Biochemist: The target is the sulfurtransferase complex subunit TusB from Alcanivoracaceae.

Target sequence: MLHLIAFETLDAPLAEACLALYRDGDVCVFADGGALVAAAFPLRGPGYVLEGAAPARPPAGLETIDHDRFVALMAEHGPVTSWYP

Starting minibinder: RSPAEAAAEEVRERLPDAEYAILARIDGRPLYLYAPAPGLPPPPEPEDGALSELVRLRGETVYFRFDPDTWVLDASADPDRPPPAHLFARLRR

Computed backbone of the complex, before any changes:
């Protein structure tokens, strides 16, 4: 399963639902405001930052990917979930 | 079984203790995963080809919506917020 993450903190209701659904080996892509939570997210699988995320800094040392790579990940790791506030 | 049904079943398997109802209509057939928990409103009847889910987790309501054009399960705290179409514009079959 791939999680597209745009919530900015782990203490929001959306983040609680995401973490409850999240399992070992799931892929996370942090987009837009989600770049702010990427360093704190308790990853147990691959994690990426989508180019153009705001702020455009990868604080967790995660790879920045472009949109074409993002589409490839979605095709490879479905089902896809989207977590936008 | 449709991709929407498969995605909904995986969510149910991962969240067995969640208080939610999953409601979809695919090819004129309703899909349900749970009976509504006490204190949750009954879900609205979905239109054909759409998926609407109501999830309450730890007293909060989160809506899951399956997009039949992108096959993405979109979670939101606001059921009236449109999905982030700019991220999925190039997604196809």
């Amino acid at each position: 399963m791939l999680h597209l993450i745009a919530f900015e903190t782990l203490d929001a209701p959306l983040a609680e639902a995401c973490l409850a659904l999240y399992r070992d080996g799931d892929v996370c892509v942090f987009a837009d405001g989600g770049a702010l939570v990427a360093a704190a997210f308790p990853l147990r699988g691959p994690g990426y930052v989508l180019e153009g995320a705001a702020p455009a800094r990868p604080p967790a040392g995660l790879e920045t990917i472009d949109h074409d790579r993002f589409v490839a990940l979605m095709a490879e790791h479905g089902p896809v979930t989207s977590w936008y506030p | 079984r449709s991709p929407a049904e498969a995605a909904a079943e995986e969510v149910r398997e991962r969240l067995p203790d969640a208080e939610y109802a999953i409601l979809a209509r695919i090819d004129g057939r309703p899909l349900y995963l749970y009976a509504p928990a006490p204190g949750l409103p009954p879900p609205p009847e979905p239109e054909d080809g759409a998926l609407s889910e109501l999830v309450r987790l730890r007293g909060e309501t989160v809506y899951f919506r399956f997009d039949p054009d992108t096959w993405v399960l979109d979670a939101s705290a606001d059921p009236d917020r449109p999905p982030p179409a700019h991220l999925f514009a190039r997604l196809r079959r």

All structures and binding outcomes here come from computational prediction rather than measurement.

The first design is D74Y, in binder strand 5, where the aspartate touches and hydrogen-bonds to target S82. Would that count as affinity maturation?

Structural biologist: No, predicted affinity erodes, and the starting design remains the current lead. No reliable binding arrangement emerges; tyrosine may be too large here.

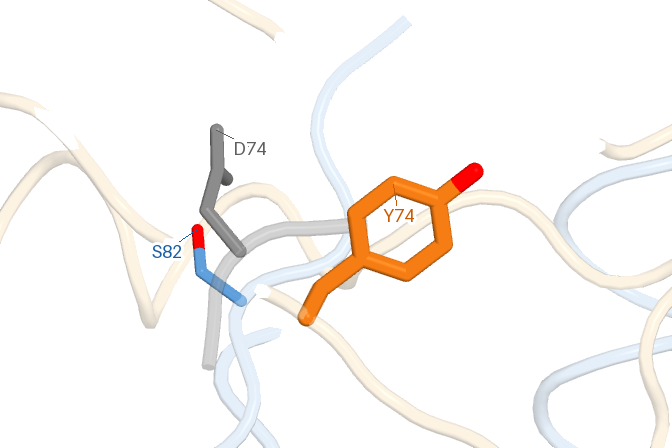
D74Y overlaid on the earlier pose near target S82, with the old side chain gray, the new one orange and the target blue. Dashes in these pictures mark polar contacts in a single prediction; the text counts only contacts that most of the models share.

Biochemist: Next come A7F in helix 1, where alanine touches target P79, and D74S, at the contact with target S82. Should they go into a maturation round?

Structural biologist: Yes, they boost predicted binding, making this the current lead. Binder F7 reaches target M1 as well as P79, while binder S74 only grazes target S82. Binder A75 and S76 gain hydrogen bonds to the target's Y84 backbone. Better packing or longer strand pairing could be responsible.

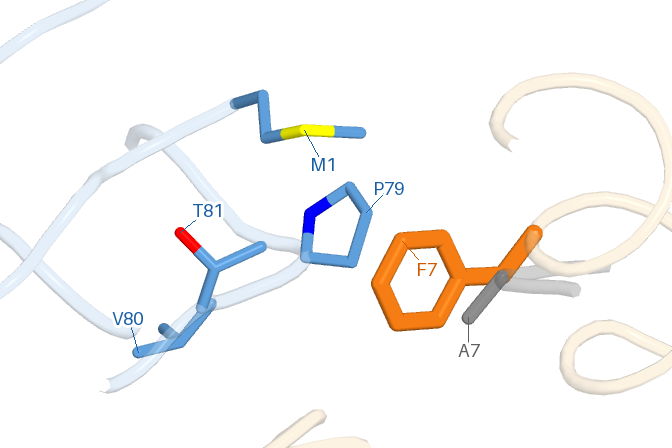
A7F with target M1, P79, V80 and T81.

Biochemist: Binder loop residue F88 rests against target L4, M74 and S82. Up, down or flat for F88E?

Structural biologist: Down, in the prediction, so F88 stays. The model cannot place this binder confidently, probably because a charge suits that largely nonpolar patch poorly.

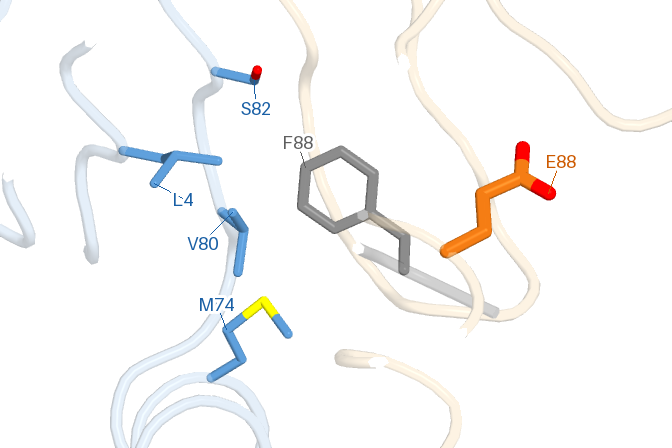
F88E overlaid on the earlier pose, with target L4, M74, V80 and S82.

Biochemist: In binder helix 1, R14 touches target M1, L21 and R23, hydrogen-bonds to the last two, and forms a salt bridge with target D26. Is binding lost with R14V?

Structural biologist: Yes, predicted binding declines sharply, with no dependable complex. Valine presumably lacks the reach and polar groups for that network.

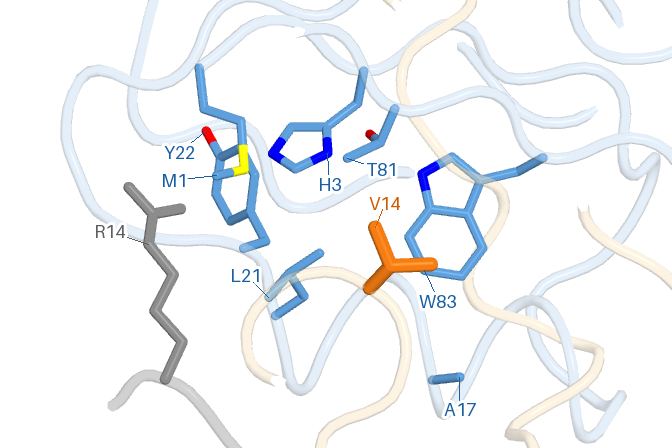
R14V overlaid on the earlier pose, with target residues including M1 and L21.

Biochemist: Take E10F in helix 1, L57F in strand 3 and A75M in strand 5. The old residues touch target M1, A17 and W83 respectively, and A75 pairs with the backbone of target S82 and Y84. Is affinity gained or lost against the current lead?

Structural biologist: The design is expected to lose affinity. Its placement is uncertain, so crowding by three larger side chains is only a guess.

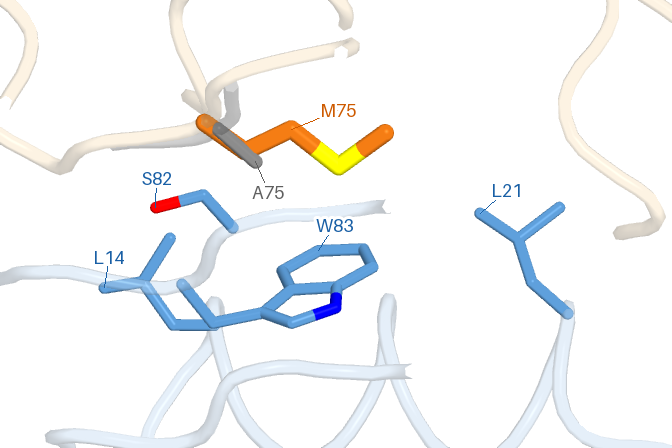
A75M with target L14, L21, S82 and W83.

Biochemist: Now R14H, E60D and R81A. Binder R14 has its network around target L21, E60 in strand 4 touches target P13, and loop residue R81 contacts target P85 and hydrogen-bonds to its backbone. Does this mature affinity?

Structural biologist: No, computed affinity erodes badly, and no convincing arrangement appears. The shorter side chains may miss their partners, though I cannot single one out.

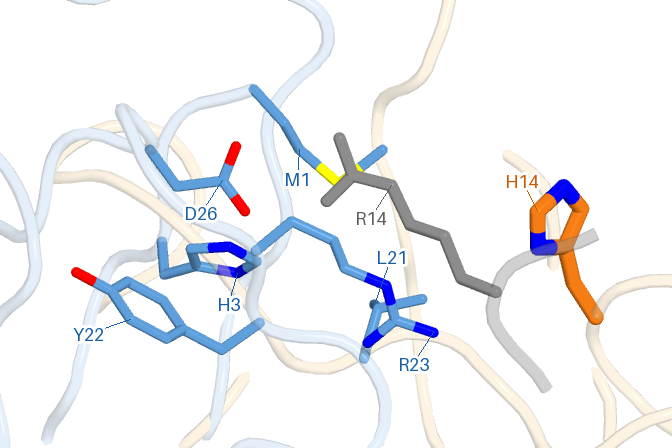
R14H overlaid on the earlier pose, with target residues including M1, L21, R23 and D26.

Biochemist: Should Y34E, S74H and L87R go forward? Binder Y34, in strand 2, has no stable target contact, S74 grazes target S82, and loop residue L87 brushes target L4, L50, H67, F70, M74 and Y84.

Structural biologist: Yes, modelled binding improves, and this becomes the current lead. Binder R87 lies against target L4 and L50 and forms a salt bridge with target D32. Binder H74 touches and hydrogen-bonds to target S82, while E34 makes no lasting contact. Arginine plausibly suits a nonpolar patch bordered by an acid, but its effect is not isolated.

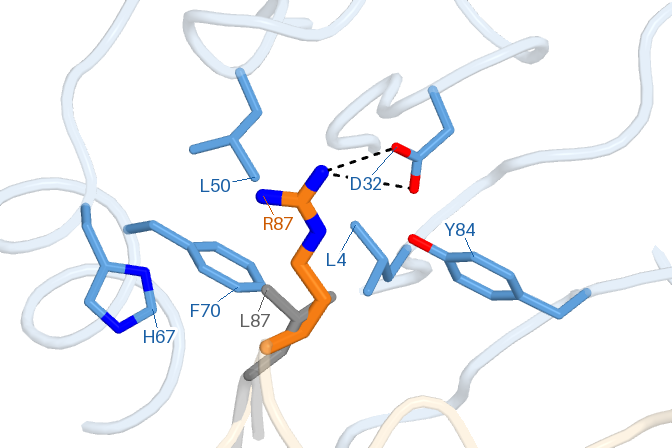
L87R with target residues including L4, D32 and L50.

Biochemist: H74S, R81S and R87V replace those new residues at 74 and 87, plus an arginine hydrogen-bonded to the backbone of target Y84 and P85. Up, down or flat?

Structural biologist: Far down, by prediction. Binder S74 hardly reaches target S82, binder S81 disengages, and V87 touches target F70. Binder H86 picks up a hydrogen bond to target D32, apparently too little to replace the lost polar contacts.

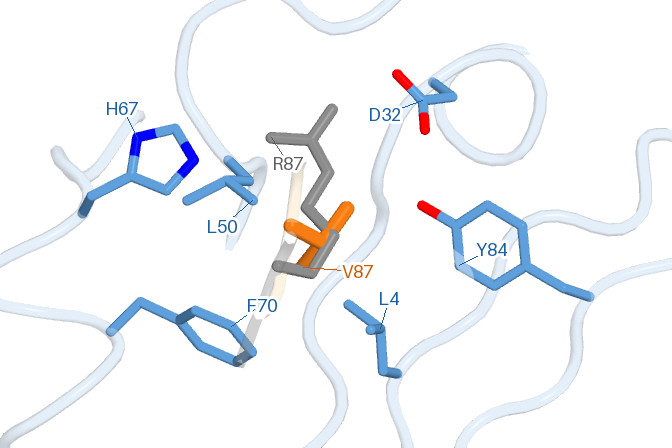
R87V with target residues including D32, L50 and F70.

Biochemist: Is binding lost with L31E in strand 2, plus A50G and E53M in strand 3? None of the old residues consistently contacts the target.

Structural biologist: No, predicted binding is gained, so this is now the current lead. The new residues also stay off the interface. Binder R58 gains a salt bridge to target E16 and binder L73 touches target T81, while F7 and H74 lose some packing. The contacts offer no clear explanation.

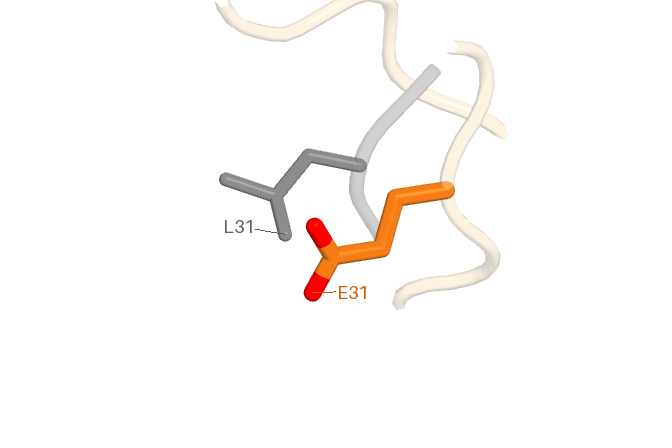
L31E, with no target residue near enough to show.

Biochemist: Consider R14K, R58Y and A75V. Binder R14 currently touches target L21 and R23, loop residue R58 pairs with target E16, and A75 touches target W83 between its backbone bonds. Does affinity rise or fall?

Structural biologist: Neither; computed affinity is roughly conserved, and the current lead stands. Binder K14 touches target A20 and L21, Y58 hydrogen-bonds to target E16, and V75 adds target L14. Binder H74 loses its hydrogen bond, so gains and losses may cancel.

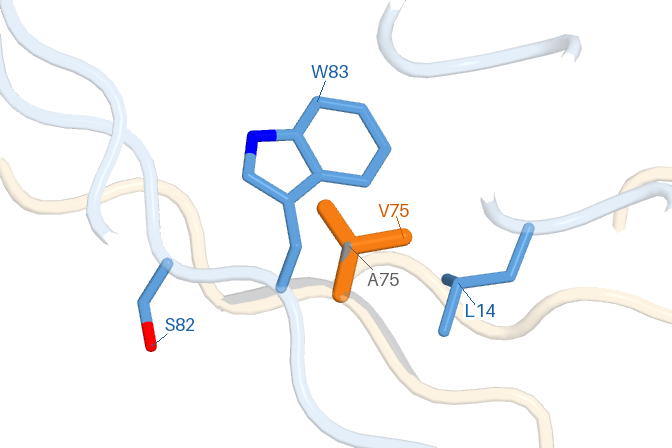
A75V with target L14, S82 and W83.

Biochemist: Would A21G be affinity-maturing? That alanine, in binder strand 1, has no regular partner on the target.

Structural biologist: Yes, predicted affinity matures, and the mutation joins the current lead. Glycine has no partner either. Elsewhere, contacts with target V80 and P85 appear, and those with E16 and T81 go. Any benefit is probably indirect.

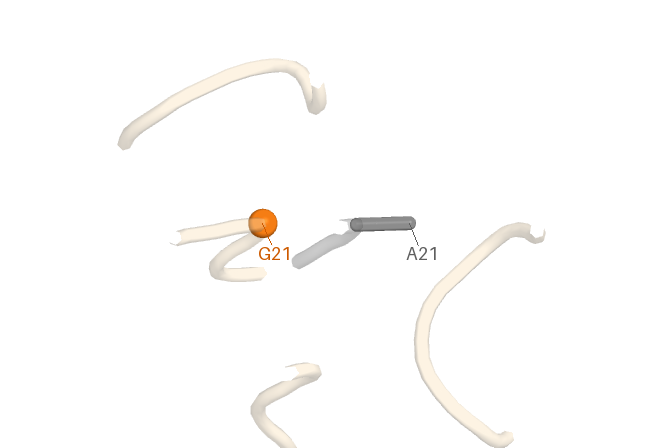
A21G, with no target residue close enough to draw.

Biochemist: Should R14K, V62G and L91H enter the maturation round? Binder R14 shows its full network in this lead, V62 in strand 4 touches target L14 and A17, and loop residue L91 touches target M74.

Structural biologist: No, they severely undermine modelled binding. Binder K14 keeps target L21 but sits near the like charge of target R23. Binder G62 loses its packing, while H91 still touches target M74. Since R14K is tolerated in the earlier combination, it may not be the main cause.

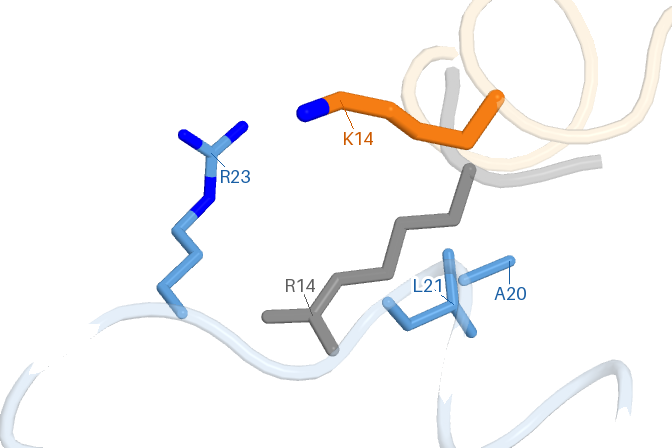
R14K with target A20, L21 and R23, the old binder overlaid on the new pose.

Biochemist: Up, down or flat for A35P, at a binder loop position without persistent target contact?

Structural biologist: Down, the model predicts. Proline also stays off the target, and the contacts don't explain the drop. Its rigid backbone may strain the loop.

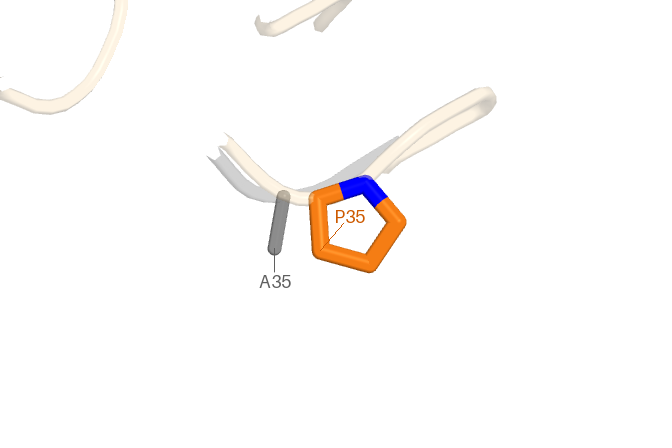
A35P, with no target residue within drawing range.

Biochemist: Is binding lost with F7V, L73Y and F88I? Binder F7 touches target M1, P79 and V80, L73 in strand 5 pairs with the backbone of target V80 and S82, and F88 touches target L4, M74 and S82.

Structural biologist: Yes, predicted binding declines steeply. Binder Y73 keeps its backbone bonds, but V7 retains only target P79 and I88 only target L4. A backbone bond to target Y84 and a salt bridge to target D68 also disappear. Thinner packing may contribute, though the three effects are entangled.

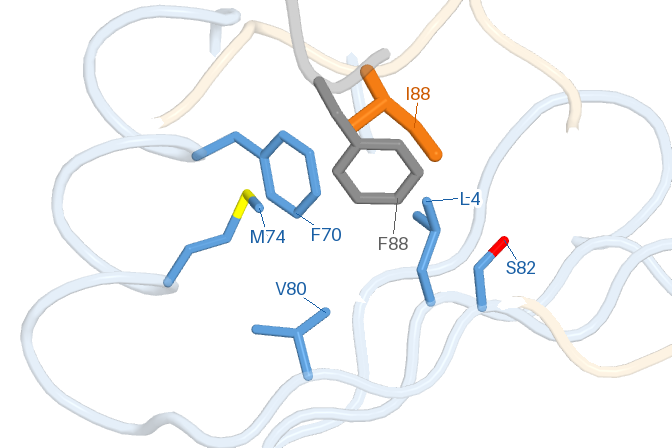
F88I with target L4, F70, M74, V80 and S82.

Biochemist: Binder loop residue P84 leans on target Y84. Does P84M gain or lose affinity?

Structural biologist: It loses predicted affinity. Methionine still touches target Y84, but target S82 loses its hydrogen bond with binder H74 and its contact with binder F88. Proline may help hold the loop in position.

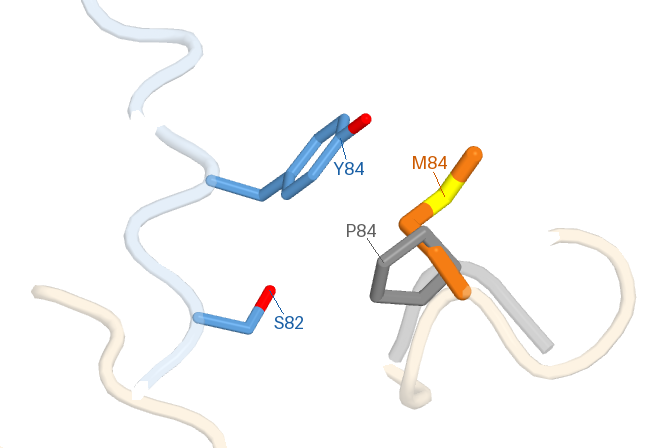
P84M with target S82 and Y84.

Biochemist: Would L73I with R93Y mature affinity? Binder L73 makes those backbone bonds, and the terminal R93 skims target M74.

Structural biologist: No, expected affinity erodes. Binder I73 keeps the bonds and adds target T81, while Y93 has no stable contact. Binder F7 trades its partners for target L21, and binder R14 approaches the like-charged target R23, suggesting an unfavorable shift of helix 1.

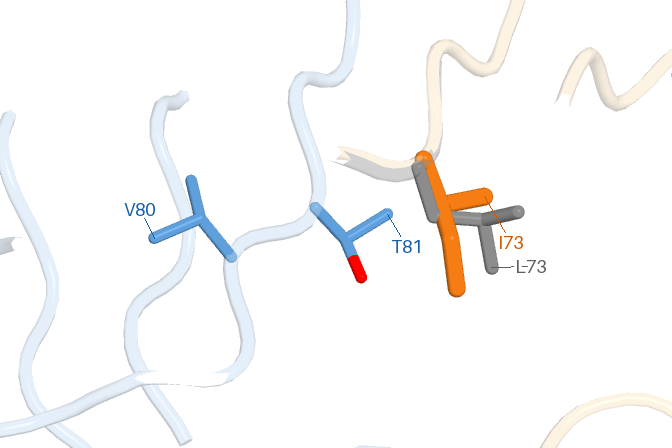
L73I with target V80 and T81.

Biochemist: Should F7I alone go forward? The binder's phenylalanine covers target M1, P79 and V80.

Structural biologist: Yes, it boosts predicted binding and gives us a new current lead. Yet isoleucine makes no steady contact with the target. Binder E10 also loses target M1, while binder L73 gains target T81. These contacts don't account for the improvement.

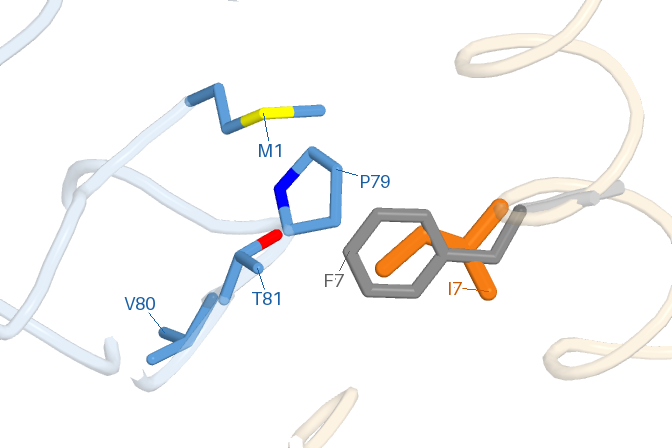
F7I with target M1, P79, V80 and T81.

Biochemist: Binder F88 now touches target L4 and S82. Up, down or flat for F88S?

Structural biologist: Sharply down, in the model. Serine loses those contacts, and binder R87 lets go of target D32 and L50. The ring probably both fills the patch and steadies its neighbor, consistent with the F88E and F88I designs.

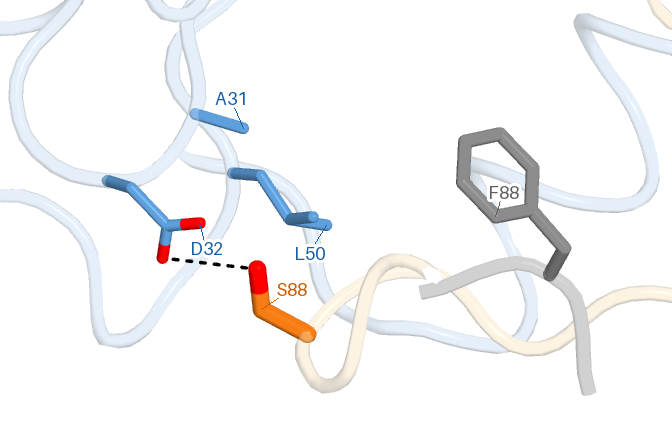
F88S with target A31, D32 and L50, the old binder overlaid on the new pose.

Biochemist: Which design comes out best overall?

Structural biologist: The lead containing F7I, which is predicted to bind far better than the start, with a confidently modelled interface. Relative to the start, it carries A7I, A21G, L31E, Y34E, A50G, E53M, D74H and L87R.

Final sequence: RSPAEAIAEEVRERLPDAEYGILARIDGRPEYLEAPAPGLPPPPEPEDGGLSMLVRLRGETVYFRFDPDTWVLHASADPDRPPPAHRFARLRR

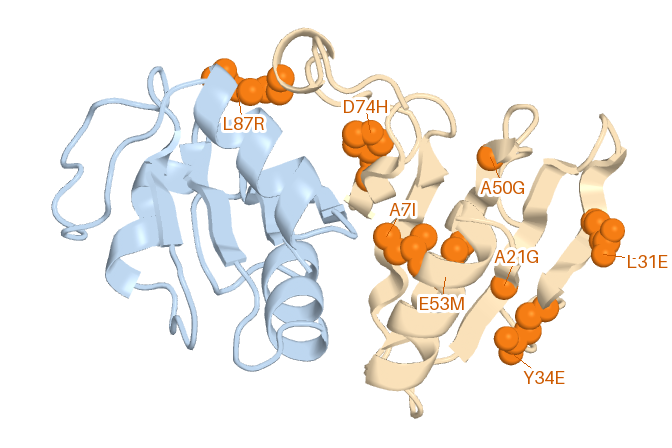
The final complex, with the target pale blue, the binder pale orange and side chains that differ from the start as orange spheres.

Biochemist: What does this target want from a binder?

Structural biologist: The predictions favor a paired strand, with binder L73 and A75 bonded to the backbone of target V80, S82 and Y84. Between them, histidine or serine at 74 appears in improved designs, whereas tyrosine fares poorly.

In the binder's last loop, they favor phenylalanine at 88 against target L4 and proline at 84 against target Y84. The best design also has arginines at 87 and 90 facing target D32 and D68. Elsewhere, nonpolar binder residues V11, L15 and V62 cover target L21, A20 and L14, and binder position 14 seems to need a long, basic side chain.

The predictions argue against charged or smaller residues at binder position 88, valine at 14, proline at 35, and removing the polar contacts at 74, 81 and 87 together. They also favor isoleucine at 7 and glycine at 21, although neither holds a contact with the target.